Client: My target is a YbaK/aminoacyl-tRNA synthetase-associated domain-containing protein from the Terrabacteria group.

Target sequence: MPIAIHSQNNKDIKLIKDKFGLLDIKSEFVIINDKDKFPAFCTSLILTGPVPENFTIPICVNDAIRMKKKILGVESGLISIIDSFSNLPAQKKYFEGDNSSFITLGSKLATIIGGAGPLKTQYSFNWEIPMNFIPDDFMASAFNTGNGCIEAVESKGLNEILGVIWPIFSSVKYPSGFENILSWISA

Starting minibinder: YDSHEEAKQAFLDRVLELIEEQGYDADDYREDLRSYVFNTDWFDPGDAGEEDVERWAEFQLIFVLN

In silico complex, binder last:
């Protein structure tokens, strides 16, 4: 089942492949760039990498949404998902430090990872997502407990779209169950 | 809290109270929320205090009403 990967950072492509290999998840990958349409033979899309200063949403995002493909947004990929559904300007902020998160009970995210509630992580990222940026078709499924910013979003209903701010591909240590996100995107 | 069960119950009670404060009928949400809180190992409150439970309940409310 081929997975299309768009990454803001070529280093992340290797990390993704390594993570799938470590978990023994058989997948074929198609690497696409900003101007590529979504390959229709691919079953899903991964959007990842740090947010660049002059960010533009890859055109493959709208293709994948229109084709009702499964979409995982990581870091900048979360922003691509939110902006693809919103008419409001994206708000960029810088955040770095230790993280304490809350994953909502009953969310698609909680079901995928097999856990919910409070969670401690260590990571850094260069963006904050205020609650007013979440499009009507989406729900916030994780929050930073310190500042209330959104750390994950998910589509409502039967759509299969998940965005997370956490660097799940490059992180060495993540809570048990987070590997299920990789199984979910490949299924 | 003296146990994880007490923390979980406090969390559930607080979410339901917040739902009613927003003008909704908590009975419409009670069984699903109770199931999420108690029927699996999905929720581990750890060493939570009342302040933690309050904050989590506010986040959970946003999800429930969205």
């Amino acid at each position: 089942m081929p997975i299309a990967i768009h990454s803001q950072n070529n280093k992340d492509i290797k990390l993704i492949k390594d993570k799938f290999g470590l978990l023994d998840i058989k997948s074929e990958f198609v690497i696409i760039n900003d101007k590529d349409k979504f390959p229709a033979f691919c079953t899903s899309l991964i959007l990842t990498g740090p947010v660049p200063e002059n960010f533009t949403i890859p055109i493959c995002v709208n293709d994948a949404i229109r084709m009702k493909k499964k979409i995982l947004g990581v870091e900048s990929g979360l922003i691509s998902i939110i902006d693809s559904f919103s008419n409001l300007p994206a708000q960029k902020k810088y955040f770095e430090g230790d993280n304490s998160s809350f994953i909502t009970l009953g969310s698609k995210l909680a079901t995928i990872i097999g856990g919910a509630g409070p969670l401690k992580t260590q990571y850094s990222f260069n963006w904050e997502i205020p609650m007013n940026f979440i499009p009507d078709d989406f729900m916030a499924s994780a929050f930073n407990t310190g500042n209330g910013c959104i750390e994950a979003v998910e589509s409502k209903g039967l759509n299969e779209i998940l965005g997370v701010i956490w660097p799940i591909f490059s992180s060495v240590k993540y809570p048990s169950g987070f590997e299920n996100i990789l199984s979910w995107i490949s299924a | 809290y003296d146990s994880h069960e007490e923390a979980k119950q406090a969390f559930l009670d607080r979410v339901l109270e917040l739902i009613e404060e927003q003008g909704y009928d908590a009975d419409d949400y009670r069984e699903d929320l109770r199931s999420y809180v108690f029927n699996t190992d999905w929720f581990d409150p750890g060493d939570a205090g009342e302040e933690d439970v309050e904050r989590w309940a506010e986040f959970q409310l946003i999800f429930v009403l969205n």

Consultant: Every structure and outcome here is computed, with no experimental confirmation.

Client: The first step is p.Phe59Tyr with p.Phe63Leu. In helix 3, binder Phe59 touches target Phe102, Phe143, Thr145 and Gly148, while Phe63 touches target Thr104, Gly106, Ser107 and Met139. Would ordering this give me a better binder?

Consultant: No, a worse one is predicted, so the start remains the current lead. Both positions keep their partners, and Tyr59 adds a hydrogen bond to the target's Thr145 backbone. However, binder Asn66 loses its bond to target Lys156, so the cost may be indirect.

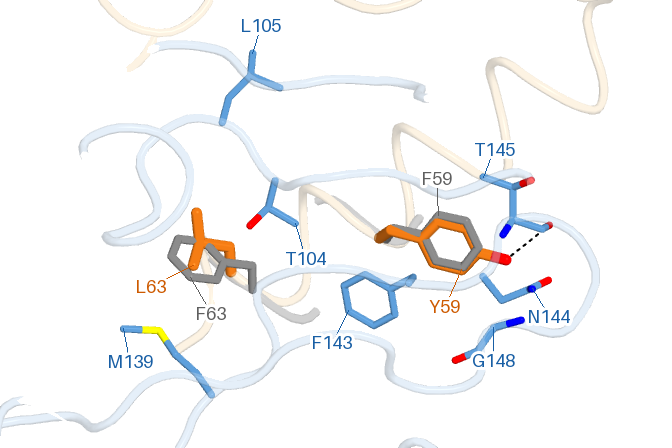
Edits p.Phe59Tyr and p.Phe63Leu near target Met139, Phe143 and Thr145, with old side chains gray, new ones orange and target residues blue. Dashes in these pictures mark polar contacts in a single prediction; the description keeps to bonds found in a majority of the models.

Client: Binder Arg55 and Gln60 hydrogen-bond to the target backbone at Thr145 and Leu105, respectively. Do p.Arg55Leu, p.Gln60Met and p.Phe63Asn weaken binding?

Consultant: Yes, it is predicted to be far weaker, and no reliable bound arrangement emerges. Removing two hydrogen-bonding side chains and an aromatic ring from one helix may be too much.

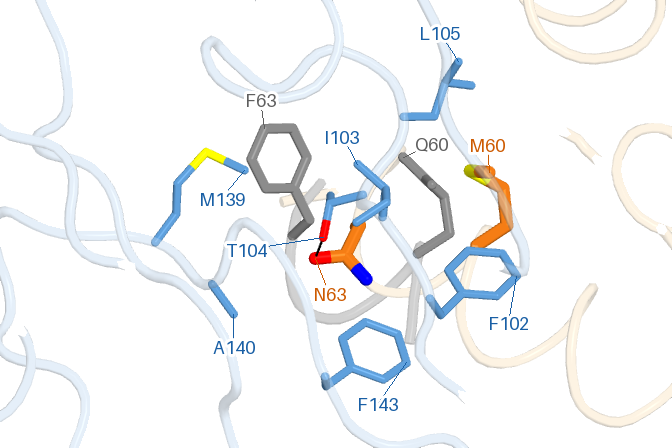
Edits p.Phe63Asn and p.Gln60Met near target Thr104, Leu105 and Met139.

Client: Binder Tyr36, in a loop, rests on target Leu105 and Gly106. With p.Tyr36Arg, p.Arg55Asn and p.Gln60Tyr, is binding less or more avid than the current lead's?

Consultant: Far less avid, by prediction. Arg36 and Tyr60 keep the old contacts, but the shorter Asn55 hardly reaches target Thr145, and binder Phe59 loses target Phe102 and Thr145. Helix 3 may sit less snugly.

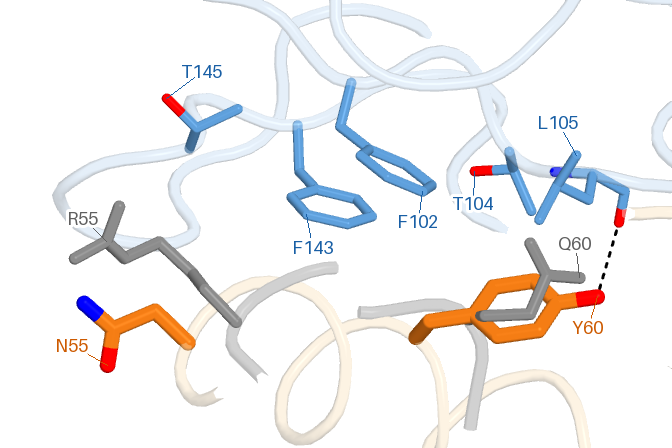
Edits p.Gln60Tyr and p.Arg55Asn near target Thr104, Leu105 and Thr145.

Client: Binder Phe11, in helix 1, covers target Phe102 and Leu105; loop residue Phe43 meets target Leu105, Gly117 and Pro118. Are p.Phe11Asn, p.Phe43Leu and p.Phe63Ser likely to strengthen binding?

Consultant: No, a large weakening is expected. The binder shifts, Asn11 only grazes target Leu105, and Leu43 moves to target Leu119. Ser63 hydrogen-bonds to target Thr104 and Ala140, which apparently cannot repay the loss of three rings from this greasy surface.

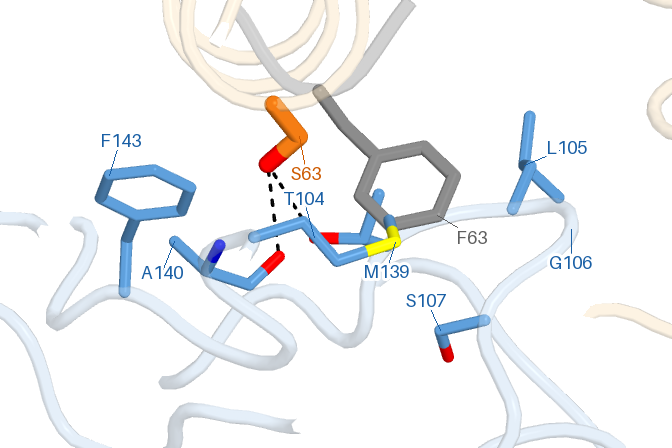
Edit p.Phe63Ser near target Thr104, Met139 and Ala140.

Client: Both binder Phe11 and Phe59 lean on target Phe102. Should p.Phe11Leu with p.Phe59Tyr go into affinity maturation?

Consultant: Optional; predicted binding is about unchanged, and the current lead stays. Leu11 only brushes target Phe102 and Leu105, while Tyr59 hydrogen-bonds to the target backbone at Thr145 and Gly148. The effects may cancel, or leucine may simply be hydrophobic enough.

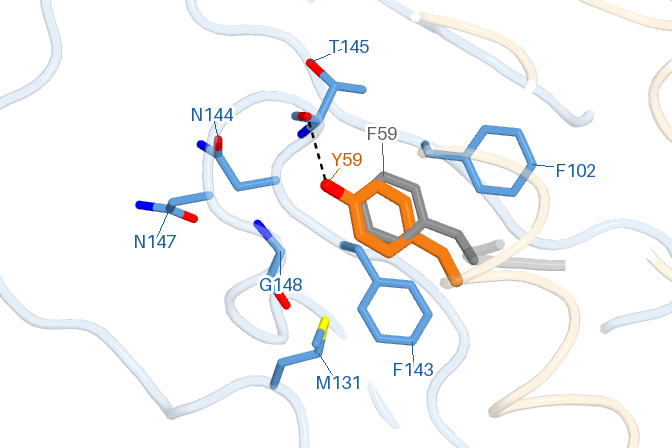
Edit p.Phe59Tyr near target Phe143, Thr145 and Gly148.

Client: Binder Val37, like Phe11 and Phe43, touches target Leu105. Good or bad for binding: p.Phe11His, p.Val37Ile and p.Phe43Tyr?

Consultant: Very bad, the prediction says. His11 and Tyr43 both let go of target Leu105, and Ile37 scarcely reaches it. Thinning the nonpolar cover around that leucine is a plausible cause.

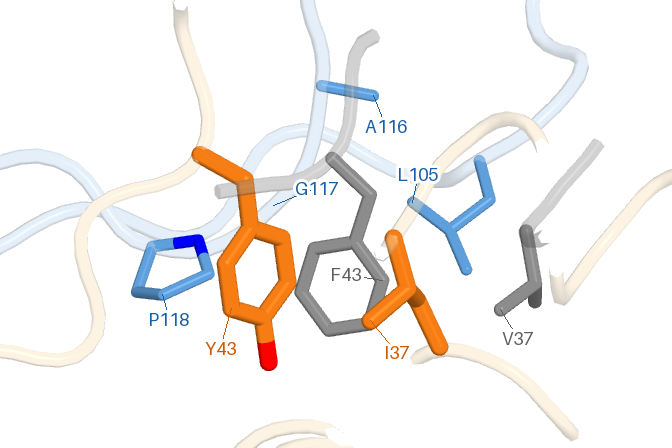
Edits p.Phe43Tyr and p.Val37Ile near target Leu105 and Pro118.

Client: Binder Phe11, Gln60 and Phe63 gather around the target's Phe102 to Ser107 stretch. Would p.Phe11Ala, p.Gln60Ile and p.Phe63Val give me a better binder?

Consultant: No, a much worse one is predicted, with no trustworthy placement on the target. Two side chains shrink and a hydrogen-bonding amide disappears, but I cannot apportion the blame.

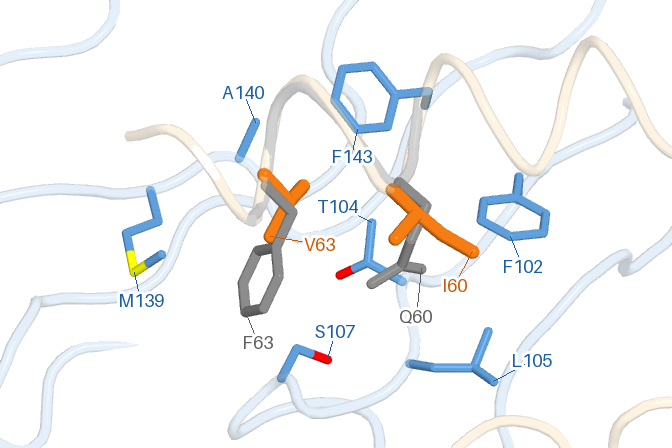
Edits p.Phe63Val and p.Gln60Ile, laid onto the earlier design's pose, near target Thr104, Leu105 and Met139.

Client: Binder Ile62 contacts target Met131 and Phe143. The terminal Asn66 touches target Met139 and bonds through its backbone to target Lys156. Do p.Ile62Asn and p.Asn66Trp weaken binding?

Consultant: No, modelled binding is about the same, so neither is kept. Asn62 makes little contact, and Trp66 lies on target Met139 without the Lys156 bond. This edge seems tolerant, unless the larger ring offsets the losses.

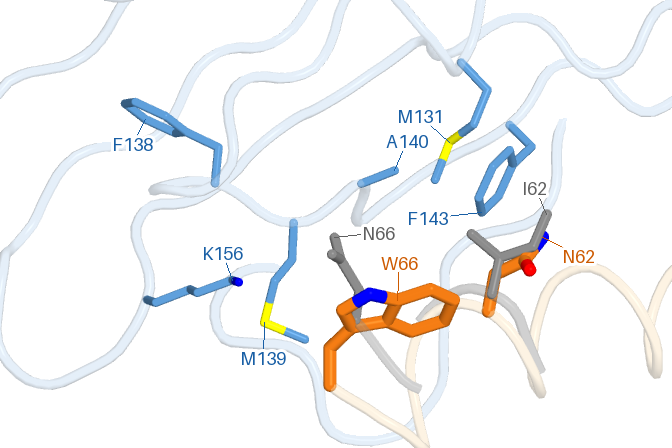
Edits p.Asn66Trp and p.Ile62Asn near target Met131, Met139 and Phe143.

Client: Binder Trp42 rests on target Gly115 and pairs backbones with target Ala116. Do p.Tyr36Asn, p.Trp42Arg and p.Phe43His make binding less or more avid?

Consultant: Less avid, as computed. Asn36 and Arg42 hydrogen-bond to the target backbone at Gly106 and Ser176, respectively, while His43 retains only target Pro118. Making all three loop aromatics more polar probably sacrifices too much hydrophobic burial.

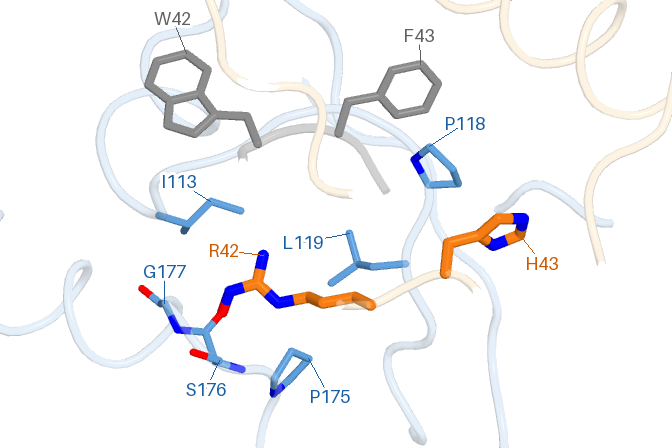
Edits p.Trp42Arg and p.Phe43His near target Pro118, Leu119 and Ser176, with the old binder laid onto the new pose.

Client: Binder Phe11, Ile62 and Asn66 touch target Phe102, Met131 and Met139, respectively, among others. Are p.Phe11His, p.Ile62Arg and p.Asn66Leu likely to strengthen binding?

Consultant: No, the predicted drop is large, and no dependable complex forms. Polar histidine and charged arginine may suit those nonpolar patches poorly.

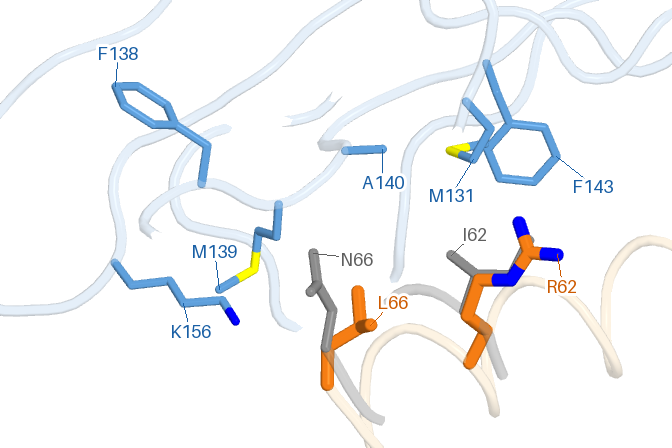
Edits p.Asn66Leu and p.Ile62Arg near target Met131, Met139 and Phe143.

Client: Binder Asp32, in helix 2, has no consistent target contact, and Trp42 sits against target Gly115. Should p.Asp32Arg with p.Trp42Leu go into maturation?

Consultant: Yes; the pair boosts predicted binding and becomes the current lead. Leu42 keeps the backbone bond to target Ala116 and adds target Gly114, while Arg32 makes no lasting contact. Either a closer loop fit or the charge reversal could be responsible.

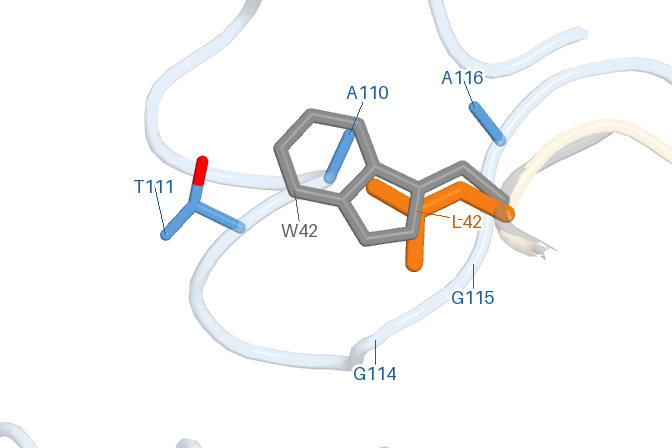
Edit p.Trp42Leu near target Gly114, Gly115 and Ala116.

Client: Binder Leu42 now touches those glycines, Ala48 has no regular target partner, and Phe63 lies over target Thr104, Gly106, Ser107 and Met139. Good or bad: p.Leu42Trp, p.Ala48Tyr and p.Phe63Val?

Consultant: Good, by prediction, and all three enter the current lead. The restored Trp42 now meets target Leu105, Gly117 and Pro118, and binder Phe43 reaches target Ile103. Val63 trades target Gly106 and Ser107 for Ala140 and Phe143, while Tyr48 has no steady partner. The gain may come from better hydrophobic packing across the site.

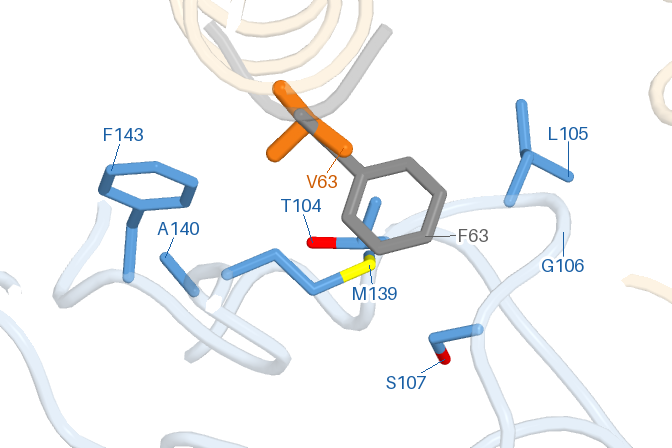
Edit p.Phe63Val near target Thr104, Met139, Ala140 and Phe143.

Client: Binder Tyr36 and Thr40 touch target Leu105, and Phe43 now nestles among target Ile103, Ile113, Gly115, Ala116 and Leu119. Would p.Tyr36Lys, p.Thr40Ser and p.Phe43Tyr give me a better binder?

Consultant: No, an equivalent one is expected, so the current lead stays. Lys36 keeps tyrosine's contacts, and Ser40 skims the surface. Tyr43 loses target Ile103 but hydrogen-bonds to the target's Ser176 backbone, so this pocket seems to accept either ring.

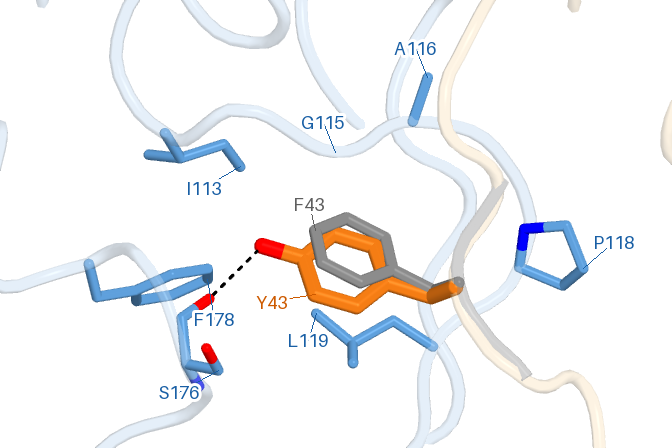
Edit p.Phe43Tyr near target Ile113, Leu119 and Ser176.

Client: Binder Asn66 now hydrogen-bonds to target Phe138 and Lys156, with Tyr36 and Phe43 placed as before. Do p.Tyr36Thr, p.Phe43Ala and p.Asn66Trp weaken binding?

Consultant: Yes, greatly, in the prediction. Thr36 loses target Gly106, and Ala43 cannot reach target Ile103 or Ile113. Trp66 spreads over target Met131, Ile134 and Met139 but drops the Lys156 bond. The emptied pocket is my main suspect.

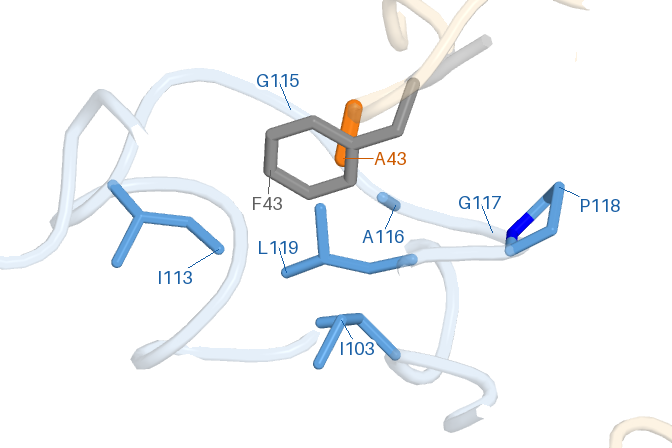
Edit p.Phe43Ala near target Ile103, Ile113 and Leu119.

Client: Binder Pro45 lies against target Pro118, and Phe11 still covers target Phe102 and Leu105. Do p.Phe11Asp, p.Pro45Ile and p.Asn66Gln make binding less or more avid?

Consultant: Far less avid is the prediction, with no credible docking. Burying aspartate's charge against those hydrophobic residues is probably costly, and losing proline may loosen the loop.

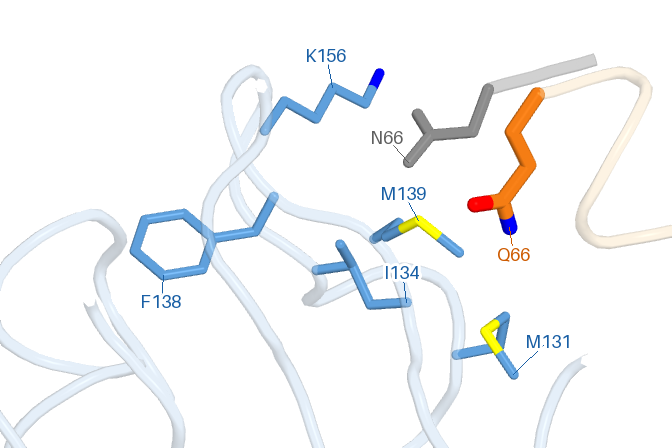
Edit p.Asn66Gln near target Phe138, Met139 and Lys156.

Client: Binder Thr40 touches target Leu105, and Ile62 touches target Met131 and Phe143. Are p.Thr40Phe and p.Ile62Trp likely to strengthen binding?

Consultant: No, they are expected to weaken it. The binder moves, Phe40 finds no stable partner, and Trp62 keeps only target Met131. Binder Phe43 also loses target Ile103, so the added bulk may disturb the fit.

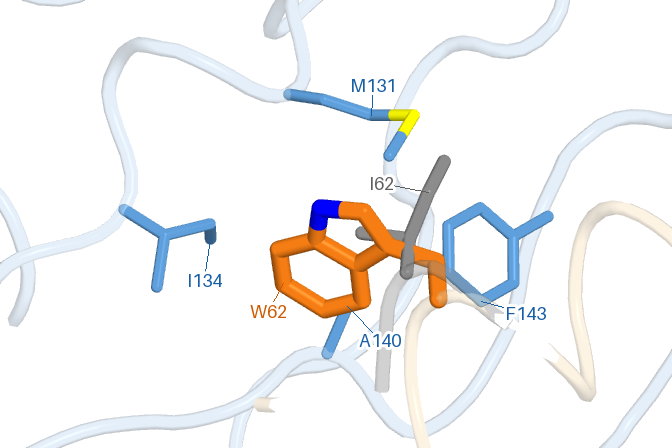
Edit p.Ile62Trp near target Met131 and Phe143.

Client: Binder Glu5, in helix 1, makes no sustained target contact, Tyr36 rests on target Leu105 and Gly106, and Val37 just brushes Leu105. Should p.Glu5Asp, p.Tyr36Asn and p.Val37Pro go into maturation?

Consultant: Yes; predicted binding improves, making this the current lead. The binder resettles, with Asn36 hydrogen-bonding to the target's Gly106 backbone and Pro37 pairing backbones with target Ala116. Binder Lys8 and Leu33 now meet target Leu105, while Asp5 stays off the interface. Proline may stiffen the loop usefully. Asn36 also appeared in a poorer variant, so context seems to matter.

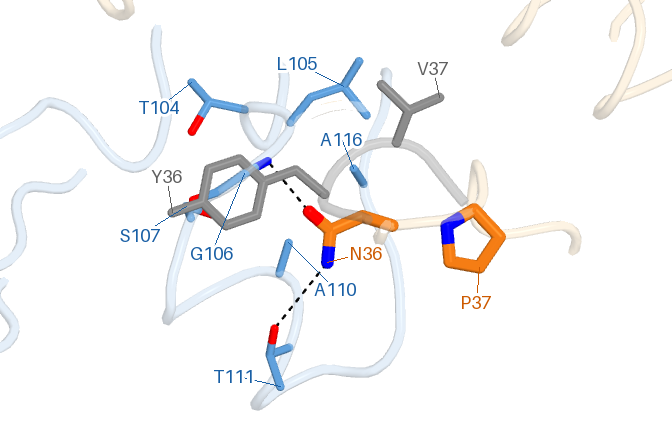
Edits p.Tyr36Asn and p.Val37Pro near target Gly106, Ala110 and Ala116, with the old binder laid onto the new pose.

Client: Binder Asn39 pairs backbones with target Ala116, Gln60 bonds to target Leu105, and Asn66 to target Phe138 and Lys156. Good or bad: p.Asn39Ser, p.Gln60Leu and p.Asn66Val?

Consultant: Very bad, as modelled, so none is kept. Ser39 preserves its backbone bond, but Leu60 leaves target Leu105 for Phe143, and Val66 loses its hold. Nonpolar side chains cannot replace those amides' hydrogen bonds, which may explain the drop.

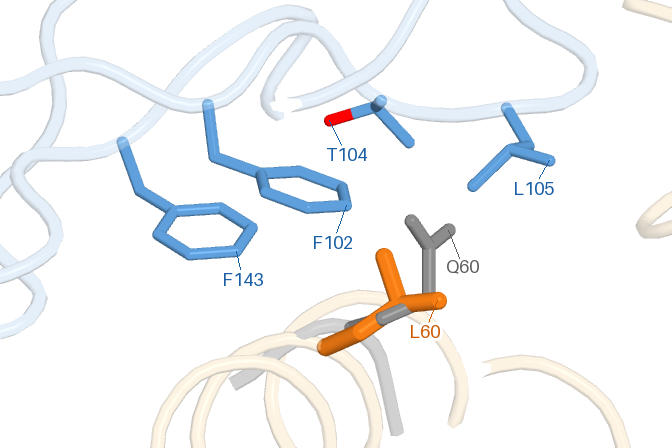
Edit p.Gln60Leu near target Thr104, Leu105 and Phe143.

Client: Which design comes out best?

Consultant: The current lead, predicted to bind far better than the start. It carries p.Glu5Asp, p.Asp32Arg, p.Tyr36Asn, p.Val37Pro, p.Ala48Tyr and p.Phe63Val.

Final sequence: YDSHDEAKQAFLDRVLELIEEQGYDADDYRERLRSNPFNTDWFDPGDYGEEDVERWAEFQLIVVLN

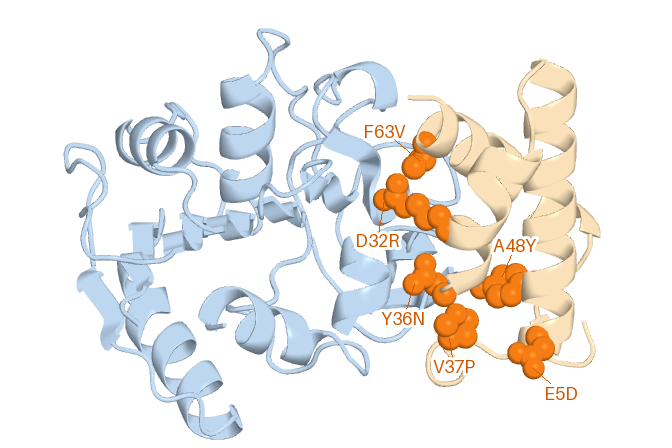
The final complex, with the target pale blue, the binder pale orange and side chains differing from the start as orange spheres.

Client: What does this target want from a binder?

Consultant: The predictions favor hydrophobic cover for target Phe102, Leu105 and Pro118, supplied by binder Phe11, Leu33, Phe38, Phe43, Tyr48 and Trp56. They also favor a loop aromatic in the pocket at target Ile103, Ile113 and Leu119, finally filled by Trp42. Along helix 3, an aromatic at 59 and a compact valine at 63 suit the patch around target Phe143 and Met131.

The favored polar contacts mostly reach the target's backbone: Asn36 to Gly106, the backbones of Pro37 and Asn39 to Ala116, Gln60 to Leu105, and Asn66 to Phe138.

Every step changes several residues, so individual credit remains an inference. Still, the predictions argue against polar or tiny residues at binder position 11, replacing Gln60, stripping the loop of its aromatics, and adding bulk at 40 and 62 together.